Reshaping a minibinder against the tail terminator protein

The tail terminator protein poses a problem of mixed chemistry. At the site considered here, hydrophobic side chains share a few strands with acidic and basic ones, and the flanking loops carry prolines, phenylalanines and more acids. A binder must cover the greasy parts without stranding the charges beside them.

Target sequence: MSASLLLIELKQFLENVFEHVGVGDDNESLKIHLGWLPQTKAPSPGSGPAKQPDSDFPYLIIRALDGVEEEDNGKVTIRMLVGVQAKEENGYVEILSLIEKTKQALLKTGIIGGKFEIERPVKWKLFEEQPYPEWVGEILTTWTVPAILREVVFD

Starting minibinder, 66 residues: MEVLSVEQIKSGDASFFRVRAIDDDGNEVELTYLAYPEDGEVTPEKILAGEVDLSRLDLVRRVRLN

Modelled complex:
Amino acid sequence: MSASLLLIELKQFLENVFEHVGVGDDNESLKIHLGWLPQTKAPSPGSGPAKQPDSDFPYLIIRALDGVEEEDNGKVTIRMLVGVQAKEENGYVEILSLIEKTKQALLKTGIIGGKFEIERPVKWKLFEEQPYPEWVGEILTTWTVPAILREVVFD
Amino acid sequence: MEVLSVEQIKSGDASFFRVRAIDDDGNEVELTYLAYPEDGEVTPEKILAGEVDLSRLDLVRRVRLN
């Protein structure tokens, strides 16, 4: 499915963008997820200890909201939620910086995976009230994806 | 999951819901969800009553309390 490929390529692209970039006061690596934050259940017996992040933060969550297949291409709407945990007043600047770096990387590249093109406008926002001490922001994007061509049946 | 309490933090058209609950494994957790207007009417009362499918909202924070 074109949307799933877009999500995988977008995750890989953003992982490369942030590979050597620390986020937040503790200069931690950005955790990039598809869909939702990882759901946690008690480890099953015999699974062994998983690598344990100290927290979910900082994160960027990539979720496809909707899509449409048109004659010449498809469109996919993707929402990215970004979150940081920041001490005191720095949270505003930290979450804004994460939004700006993400937005700039996407707009500068324009096309990912050789075929998925980001459209303008790109919308972003900081929520007026935050779930203190966490800070959450949003980036809303629309992507043009290749058309699905009708398969020719050979008689 | 058993919901114990819900706090709403209104943020423009959206809201954060801070939910204290007992998960299926018996752990006390605090989950924060983000709900958009497109998610329909979400209120603390509906969440407490089990009338909201929380899996359709955006989980933006998770803390295990004990």

All structures and effects on binding came from a prediction model and are plausible estimates, not measurements. Each variant changed only the binder and was compared with the baseline, the best design up to that point.

The first variant was L59M/R62E. Binder Leu59 lay against target Leu37, while Arg62 hydrogen-bonded to the target's Pro38 backbone and Thr40 and formed a salt bridge with its Asp56. Predicted affinity was about unchanged, and the baseline stayed. Met59 only grazed Leu37, and Glu62 bonded to Thr40 and Asp56 through backbone atoms, which may explain why the charge reversal was tolerated.

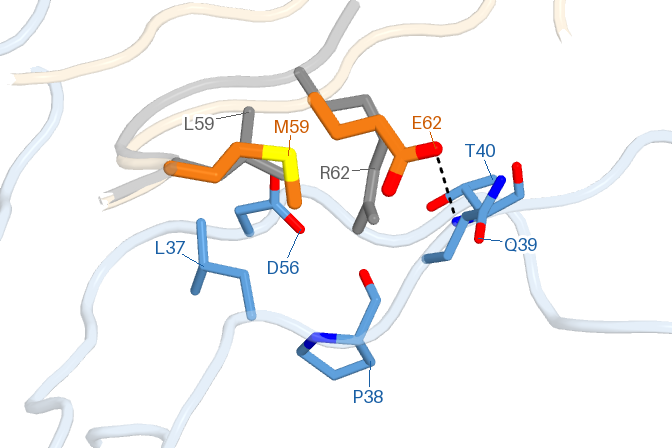
L59M and R62E near target Leu37, Thr40 and Asp56, with old side chains gray, new ones orange and target residues blue. The close-ups each come from a single predicted structure, whose polar contacts are dashed; the text goes by what most predictions agree on, which may be fewer bonds.

In F16I/D25E/D58E, binder Phe16 had rested on target Phe127, Pro131 and Val136, Asp25 had no steady contact, and Asp58 had paired with target Arg63 and Arg79 while touching Leu81. The variant was expected to bind less tightly and was dropped. It could not be placed reliably on the target. Losing an aromatic ring from a hydrophobic patch was a plausible cause, though untested alone.

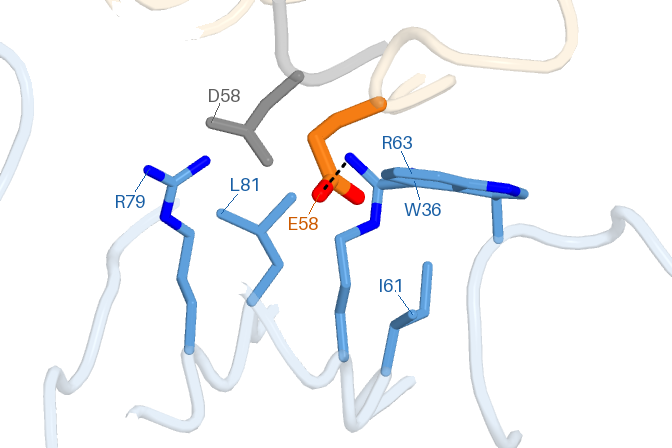
D58E beside target Arg63, Arg79 and Leu81.

S11Y/R62P replaced the binder's Ser11, which hydrogen-bonded to the backbone of target Glu128 and Glu129, and its Arg62, the partner of target Asp56. This variant seemed, in the model, to bind less strongly than the baseline and was set aside. Its position was uncertain. Tyrosine may have crowded the loop, or proline, which lacks a backbone NH, may have disturbed the strand.

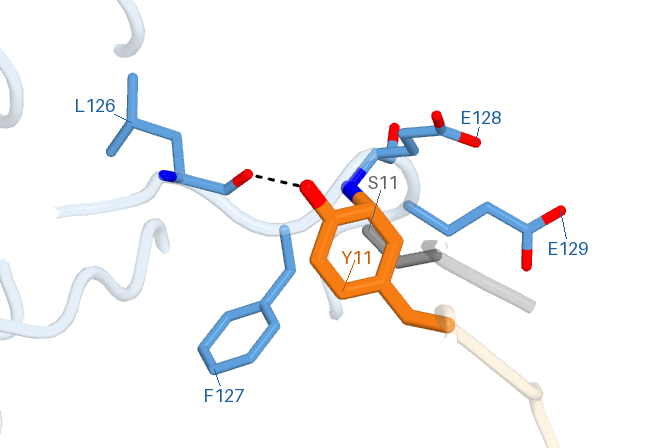
S11Y near target Phe127, Glu128 and Glu129.

F16L/V60Q altered two binder residues that touched target Val136, with Val60 also making a backbone hydrogen bond to target Tyr59. The pair made the binder a worse predicted partner and was not kept. No dependable bound structure emerged, but a smaller side chain and a polar one could each have weakened the hydrophobic cover.

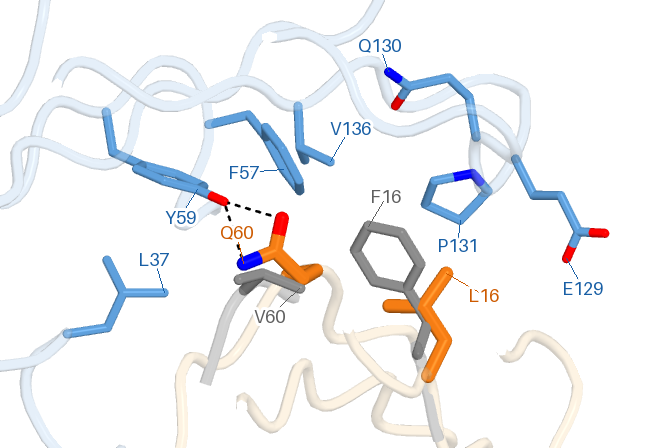
V60Q and F16L near target Tyr59, Pro131 and Val136.

Next came I9T/A14E/R62K. Binder Ile9 lay on target Pro131, Ala14 on Phe127, and Arg62 along the loops bearing Pro38 and Asp56. Computed affinity stayed about level, so the baseline stood. Lys62 preserved the salt bridge to Asp56 and Glu14 added one to target Lys125, but Thr9 left Pro131 and binder Tyr36 left Phe127. Gains and losses perhaps cancelled.

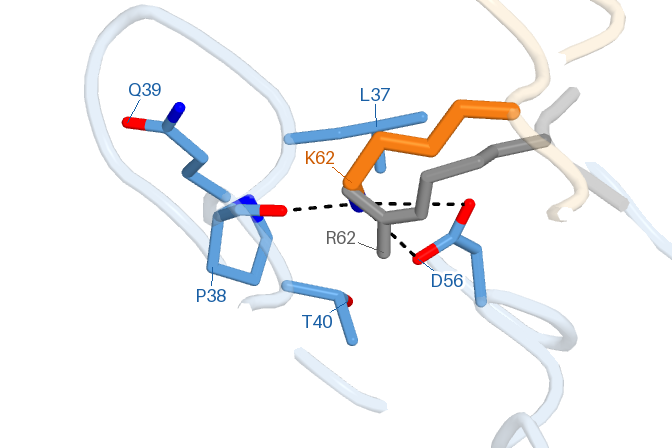
R62K among target Pro38, Gln39 and Asp56.

I9W/K10Y put aromatic rings in place of binder Ile9, on target Pro131, and Lys10, which just brushed Glu129. The binder was expected to hold about as tightly, and neither change was adopted. Trp9 touched Pro131 and Glu129 and bonded to the latter's backbone, while Tyr10 added little. Binder Ala14, Phe16 and Arg18 each lost a contact, possibly offsetting the gain.

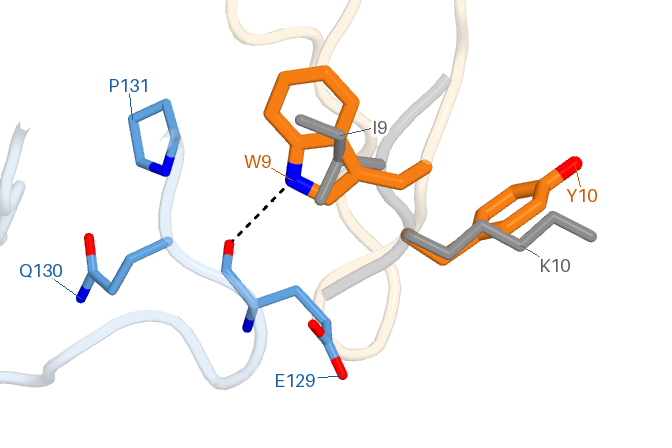
I9W and K10Y beside target Glu129, Gln130 and Pro131.

In Y36N/R64F, binder Tyr36 had lain against target Arg79, Phe127 and Glu138, hydrogen-bonding to the last, while Arg64 had only grazed Thr40. Modelled binding seemed about as strong as before, leaving the baseline in place. Asn36 hardly reached the target, whereas Phe64 settled against its Lys41, Ala42 and Pro43. One patch of contact may have replaced another.

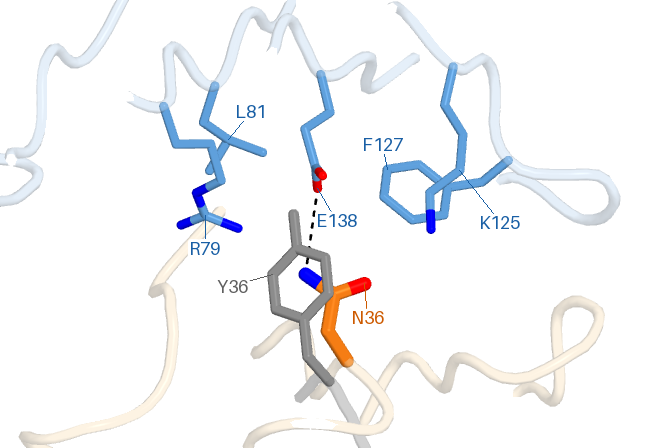
Y36N near target Arg79, Phe127 and Glu138.

A14G/R61W changed binder Ala14, on target Phe127, and Arg61, which leaned on Phe57 and formed a salt bridge with Glu134. This made no real difference to predicted binding and was not retained. Gly14 lost its contact, while Trp61 spread over target Phe57, Gln85, Pro133 and Glu134. The salt bridge appeared to be replaceable.

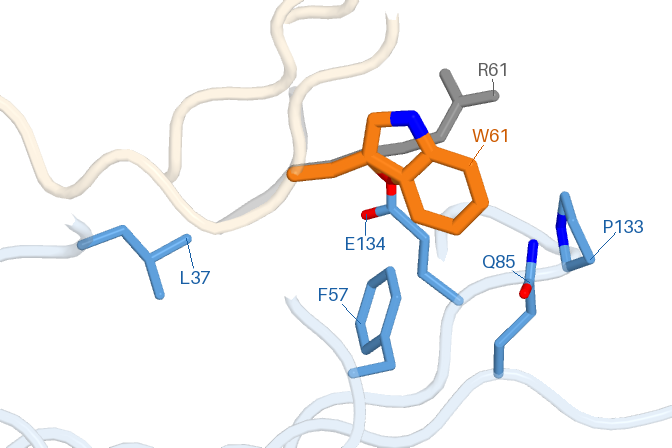
R61W against target Phe57, Gln85, Pro133 and Glu134.

S11Y/R56E again replaced the binder serine bonded to the target's Glu128 and Glu129 backbone, along with binder Arg56, which lightly touched target Arg63. Predicted affinity fell, and the variant was discarded. The model could not settle on a complex. Since both variants carrying Tyr11 behaved this way, suspicion fell on a bulky ring where serine had fitted close to the backbone.

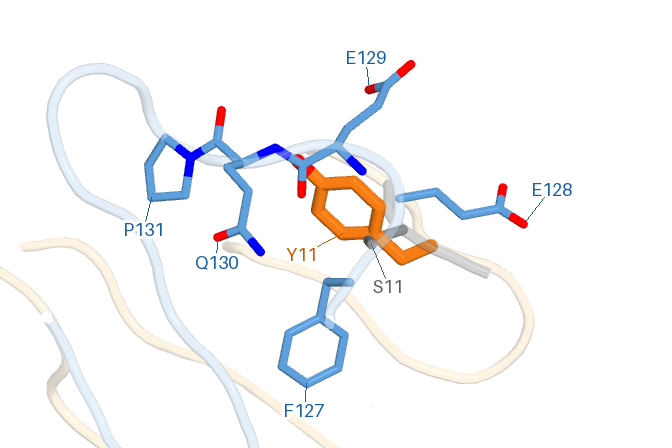
S11Y beside the target loop from Phe127 to Pro131.

R61G/R64N removed binder Arg61, the partner of target Phe57 and Glu134, and Arg64, which skimmed Thr40. With these changes the binder was expected to bind more tightly, and it became the baseline. Gly61 scarcely touched the target and Asn64 had no steady contact. Binder Tyr36 gained a hydrogen bond to target Arg79, but Arg62 lost one to Thr40, so the contacts did not explain the improvement.

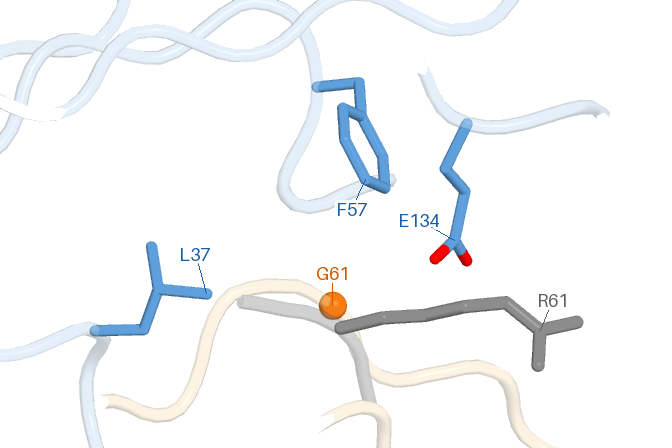
R61G near target Leu37, Phe57 and Glu134.

G12L/D58E followed. Binder Gly12 had no steady contact, and Asp58 paired with target Arg63 and Arg79 and touched Leu81. The variant seemed to bind more strongly in the model, and both changes were carried forward. Leu12 lay against target Glu128, the longer Glu58 kept both salt bridges, and binder Val60 now met Leu81. Added loop contact or a better reach to the arginines could have helped. The result also made D58E a less likely culprit in F16I/D25E/D58E.

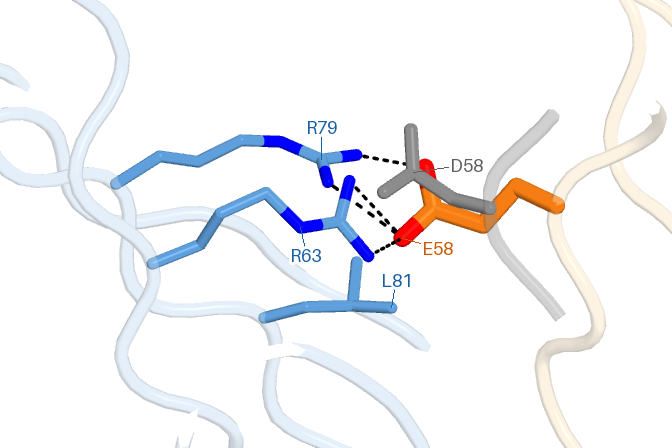
D58E facing target Arg63, Arg79 and Leu81.

In E30D/V60K, binder Glu30 had sat near the like charge of target Glu134, and Val60 had touched Leu81 while bonding to the Tyr59 backbone. The changes made predicted binding far worse and were rejected. Asp30 lost touch with the target. Lys60 kept the backbone bond and reached target Glu138, but left Leu81, and the binder's Leu59 and Arg62 lost contacts too. As with glutamine earlier, a polar group probably suited this greasy spot poorly, even with a salt bridge.

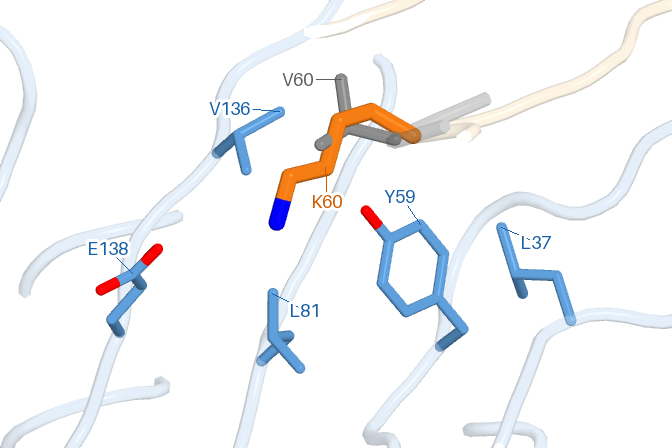
V60K among target Tyr59, Leu81, Val136 and Glu138.

I9W/E28R/Y36R changed binder Ile9, now on target Glu129 and Pro131, Glu28, which had no steady contact, and Tyr36, hydrogen-bonded to Glu138. Computed affinity improved, making this the baseline. Trp9 covered target Glu129 through Pro131 and bonded to the Gln130 backbone. Arg36 paired with Glu138 despite the nearby positive charges of target Arg79 and Lys125, Arg28 stayed clear, and binder Arg18 gained a salt bridge to Glu134. Trp9 had brought no gain alongside K10Y, so its value may have depended on its surroundings.

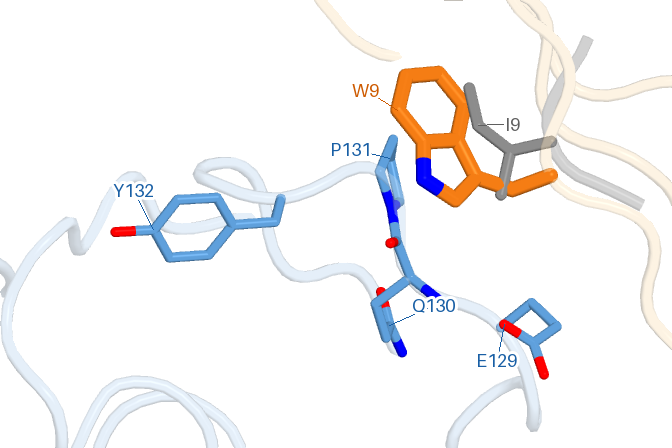
I9W along target Glu129, Gln130 and Pro131.

F16L/R62Y replaced binder Phe16, on target Phe127, Pro131 and Val136, and Arg62, bonded to Pro38 and Asp56. The binder was expected to bind far less tightly, and the baseline was kept. Leu16 fell short of Val136, while Tyr62 touched target Thr40 and kept backbone bonds to Asp56 without the salt bridge. Binder Arg18 also lost Glu134, and Thr32 lost Pro131. Because Glu62 had been tolerated earlier, lost charge at that position was probably not the whole explanation.

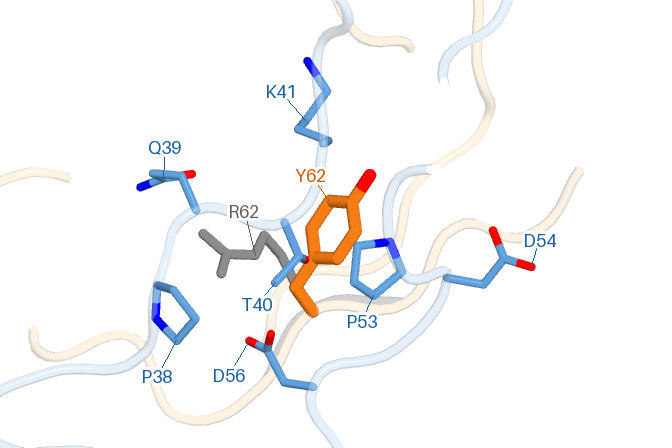
R62Y near target Pro38, Thr40 and Asp56.

In L12K/L34N, binder Leu12 had lain against target Glu128 and made a backbone bond to it, while Leu34 had rested on Phe127. Modelled binding seemed weaker than the baseline's, so neither change was kept. Both new residues only brushed those partners, and binder Ser11 lost its hydrogen bonds to Glu128. Lys12 formed no salt bridge, suggesting that shape mattered more here than opposite charge, although Asn34 could also account for the loss.

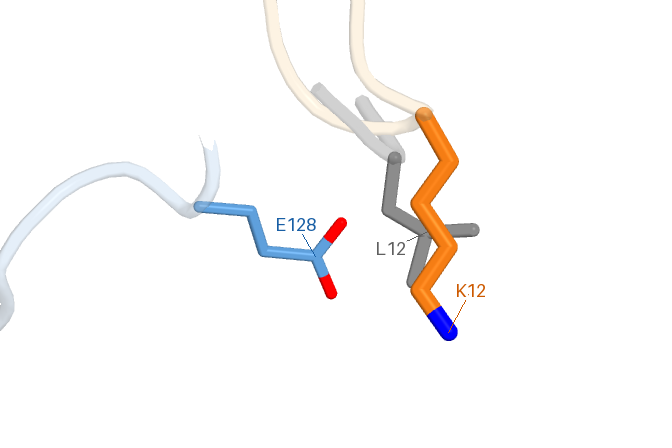
L12K beside target Glu128.

F16L/R36S changed the binder's Phe16 on the hydrophobic patch and its Arg36, paired with target Glu138. This made predicted binding worse, and the baseline remained. Ser36 made no steady contact and Leu16 again missed Val136. Binder Arg18 and Thr32 lost the same contacts as in F16L/R62Y, hinting that the phenylalanine ring also helped position its neighbors.

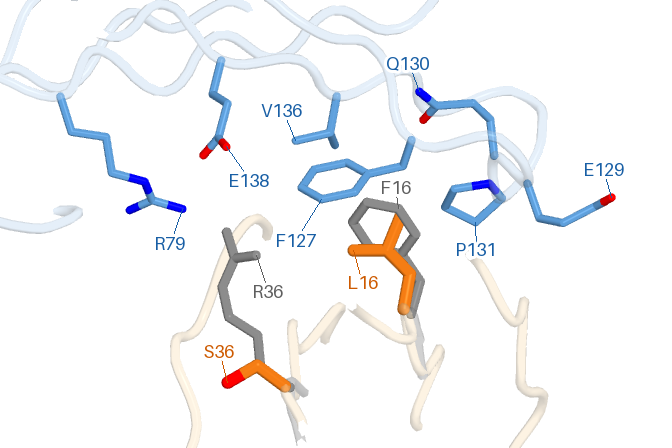
F16L and R36S near target Phe127, Pro131, Val136 and Glu138.

W9V/L34W shrank binder Trp9, which spanned target Glu129 through Pro131, and enlarged Leu34, on Phe127. Predicted affinity dropped sharply, and the variant was abandoned. Val9 touched only Pro131, Trp34 reached Phe127 and Glu138, and binder Ser11 came away from Glu128. A looser hold on the loop, crowding by Trp34, or both may have been responsible.

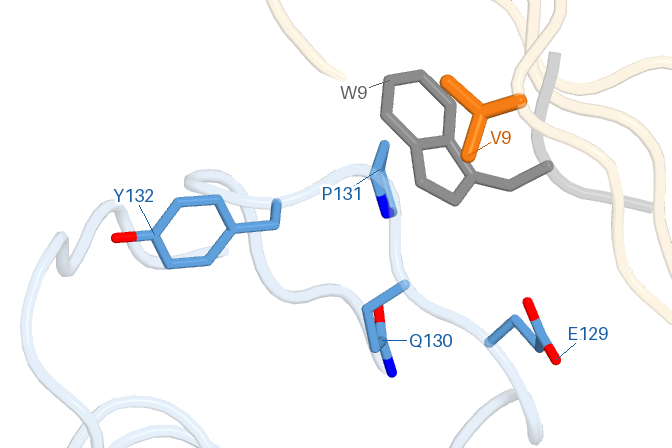
W9V near target Glu129, Gln130 and Pro131.

The best design was therefore the baseline reached with I9W/E28R/Y36R, which also carried G12L, D58E, R61G and R64N. It was predicted to bind far better than the starting design, with a confidently modelled interface.

Final sequence: MEVLSVEQWKSLDASFFRVRAIDDDGNRVELTYLARPEDGEVTPEKILAGEVDLSRLELVGRVNLN

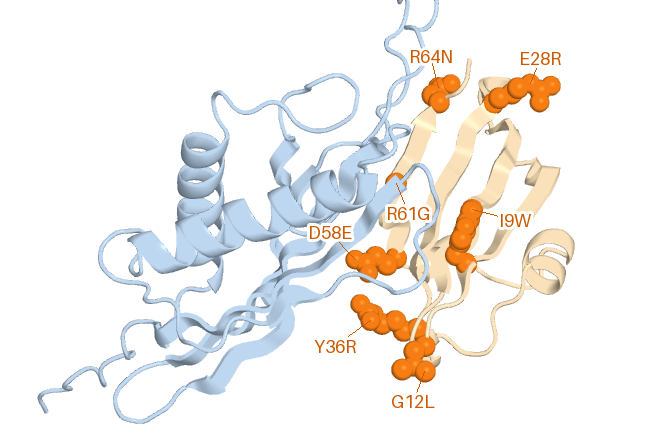
The final complex, with the target pale blue, the binder pale orange and side chains that differ from the start as orange spheres.

The predictions favored close cover of the target's Phe127 to Pro131 loop and neighboring Val136. On the binder, that meant a broad ring at position 9, a small hydrogen-bonding serine at 11, leucines at 12 and 34, and phenylalanine at 16. They also favored a compact hydrophobic residue at 60, near target Leu81 and bonded through its backbone to Tyr59. Around these sat charged pairs: binder Glu58 with target Arg63 and Arg79, Arg36 with Glu138, Arg18 with Glu134, and Arg62 with Asp56. Binder position 61 needed no side chain.

The predictions disfavored variants with a smaller residue at binder position 16, tyrosine at 11, a polar residue at 60, asparagine or tryptophan at 34, or proline or tyrosine at 62. No change was tested alone, so these assignments remain inferences, best supported at positions 11, 16 and 60. Overall, the model favored preserving hydrophobic fit and backbone hydrogen bonds over trading them for another salt bridge.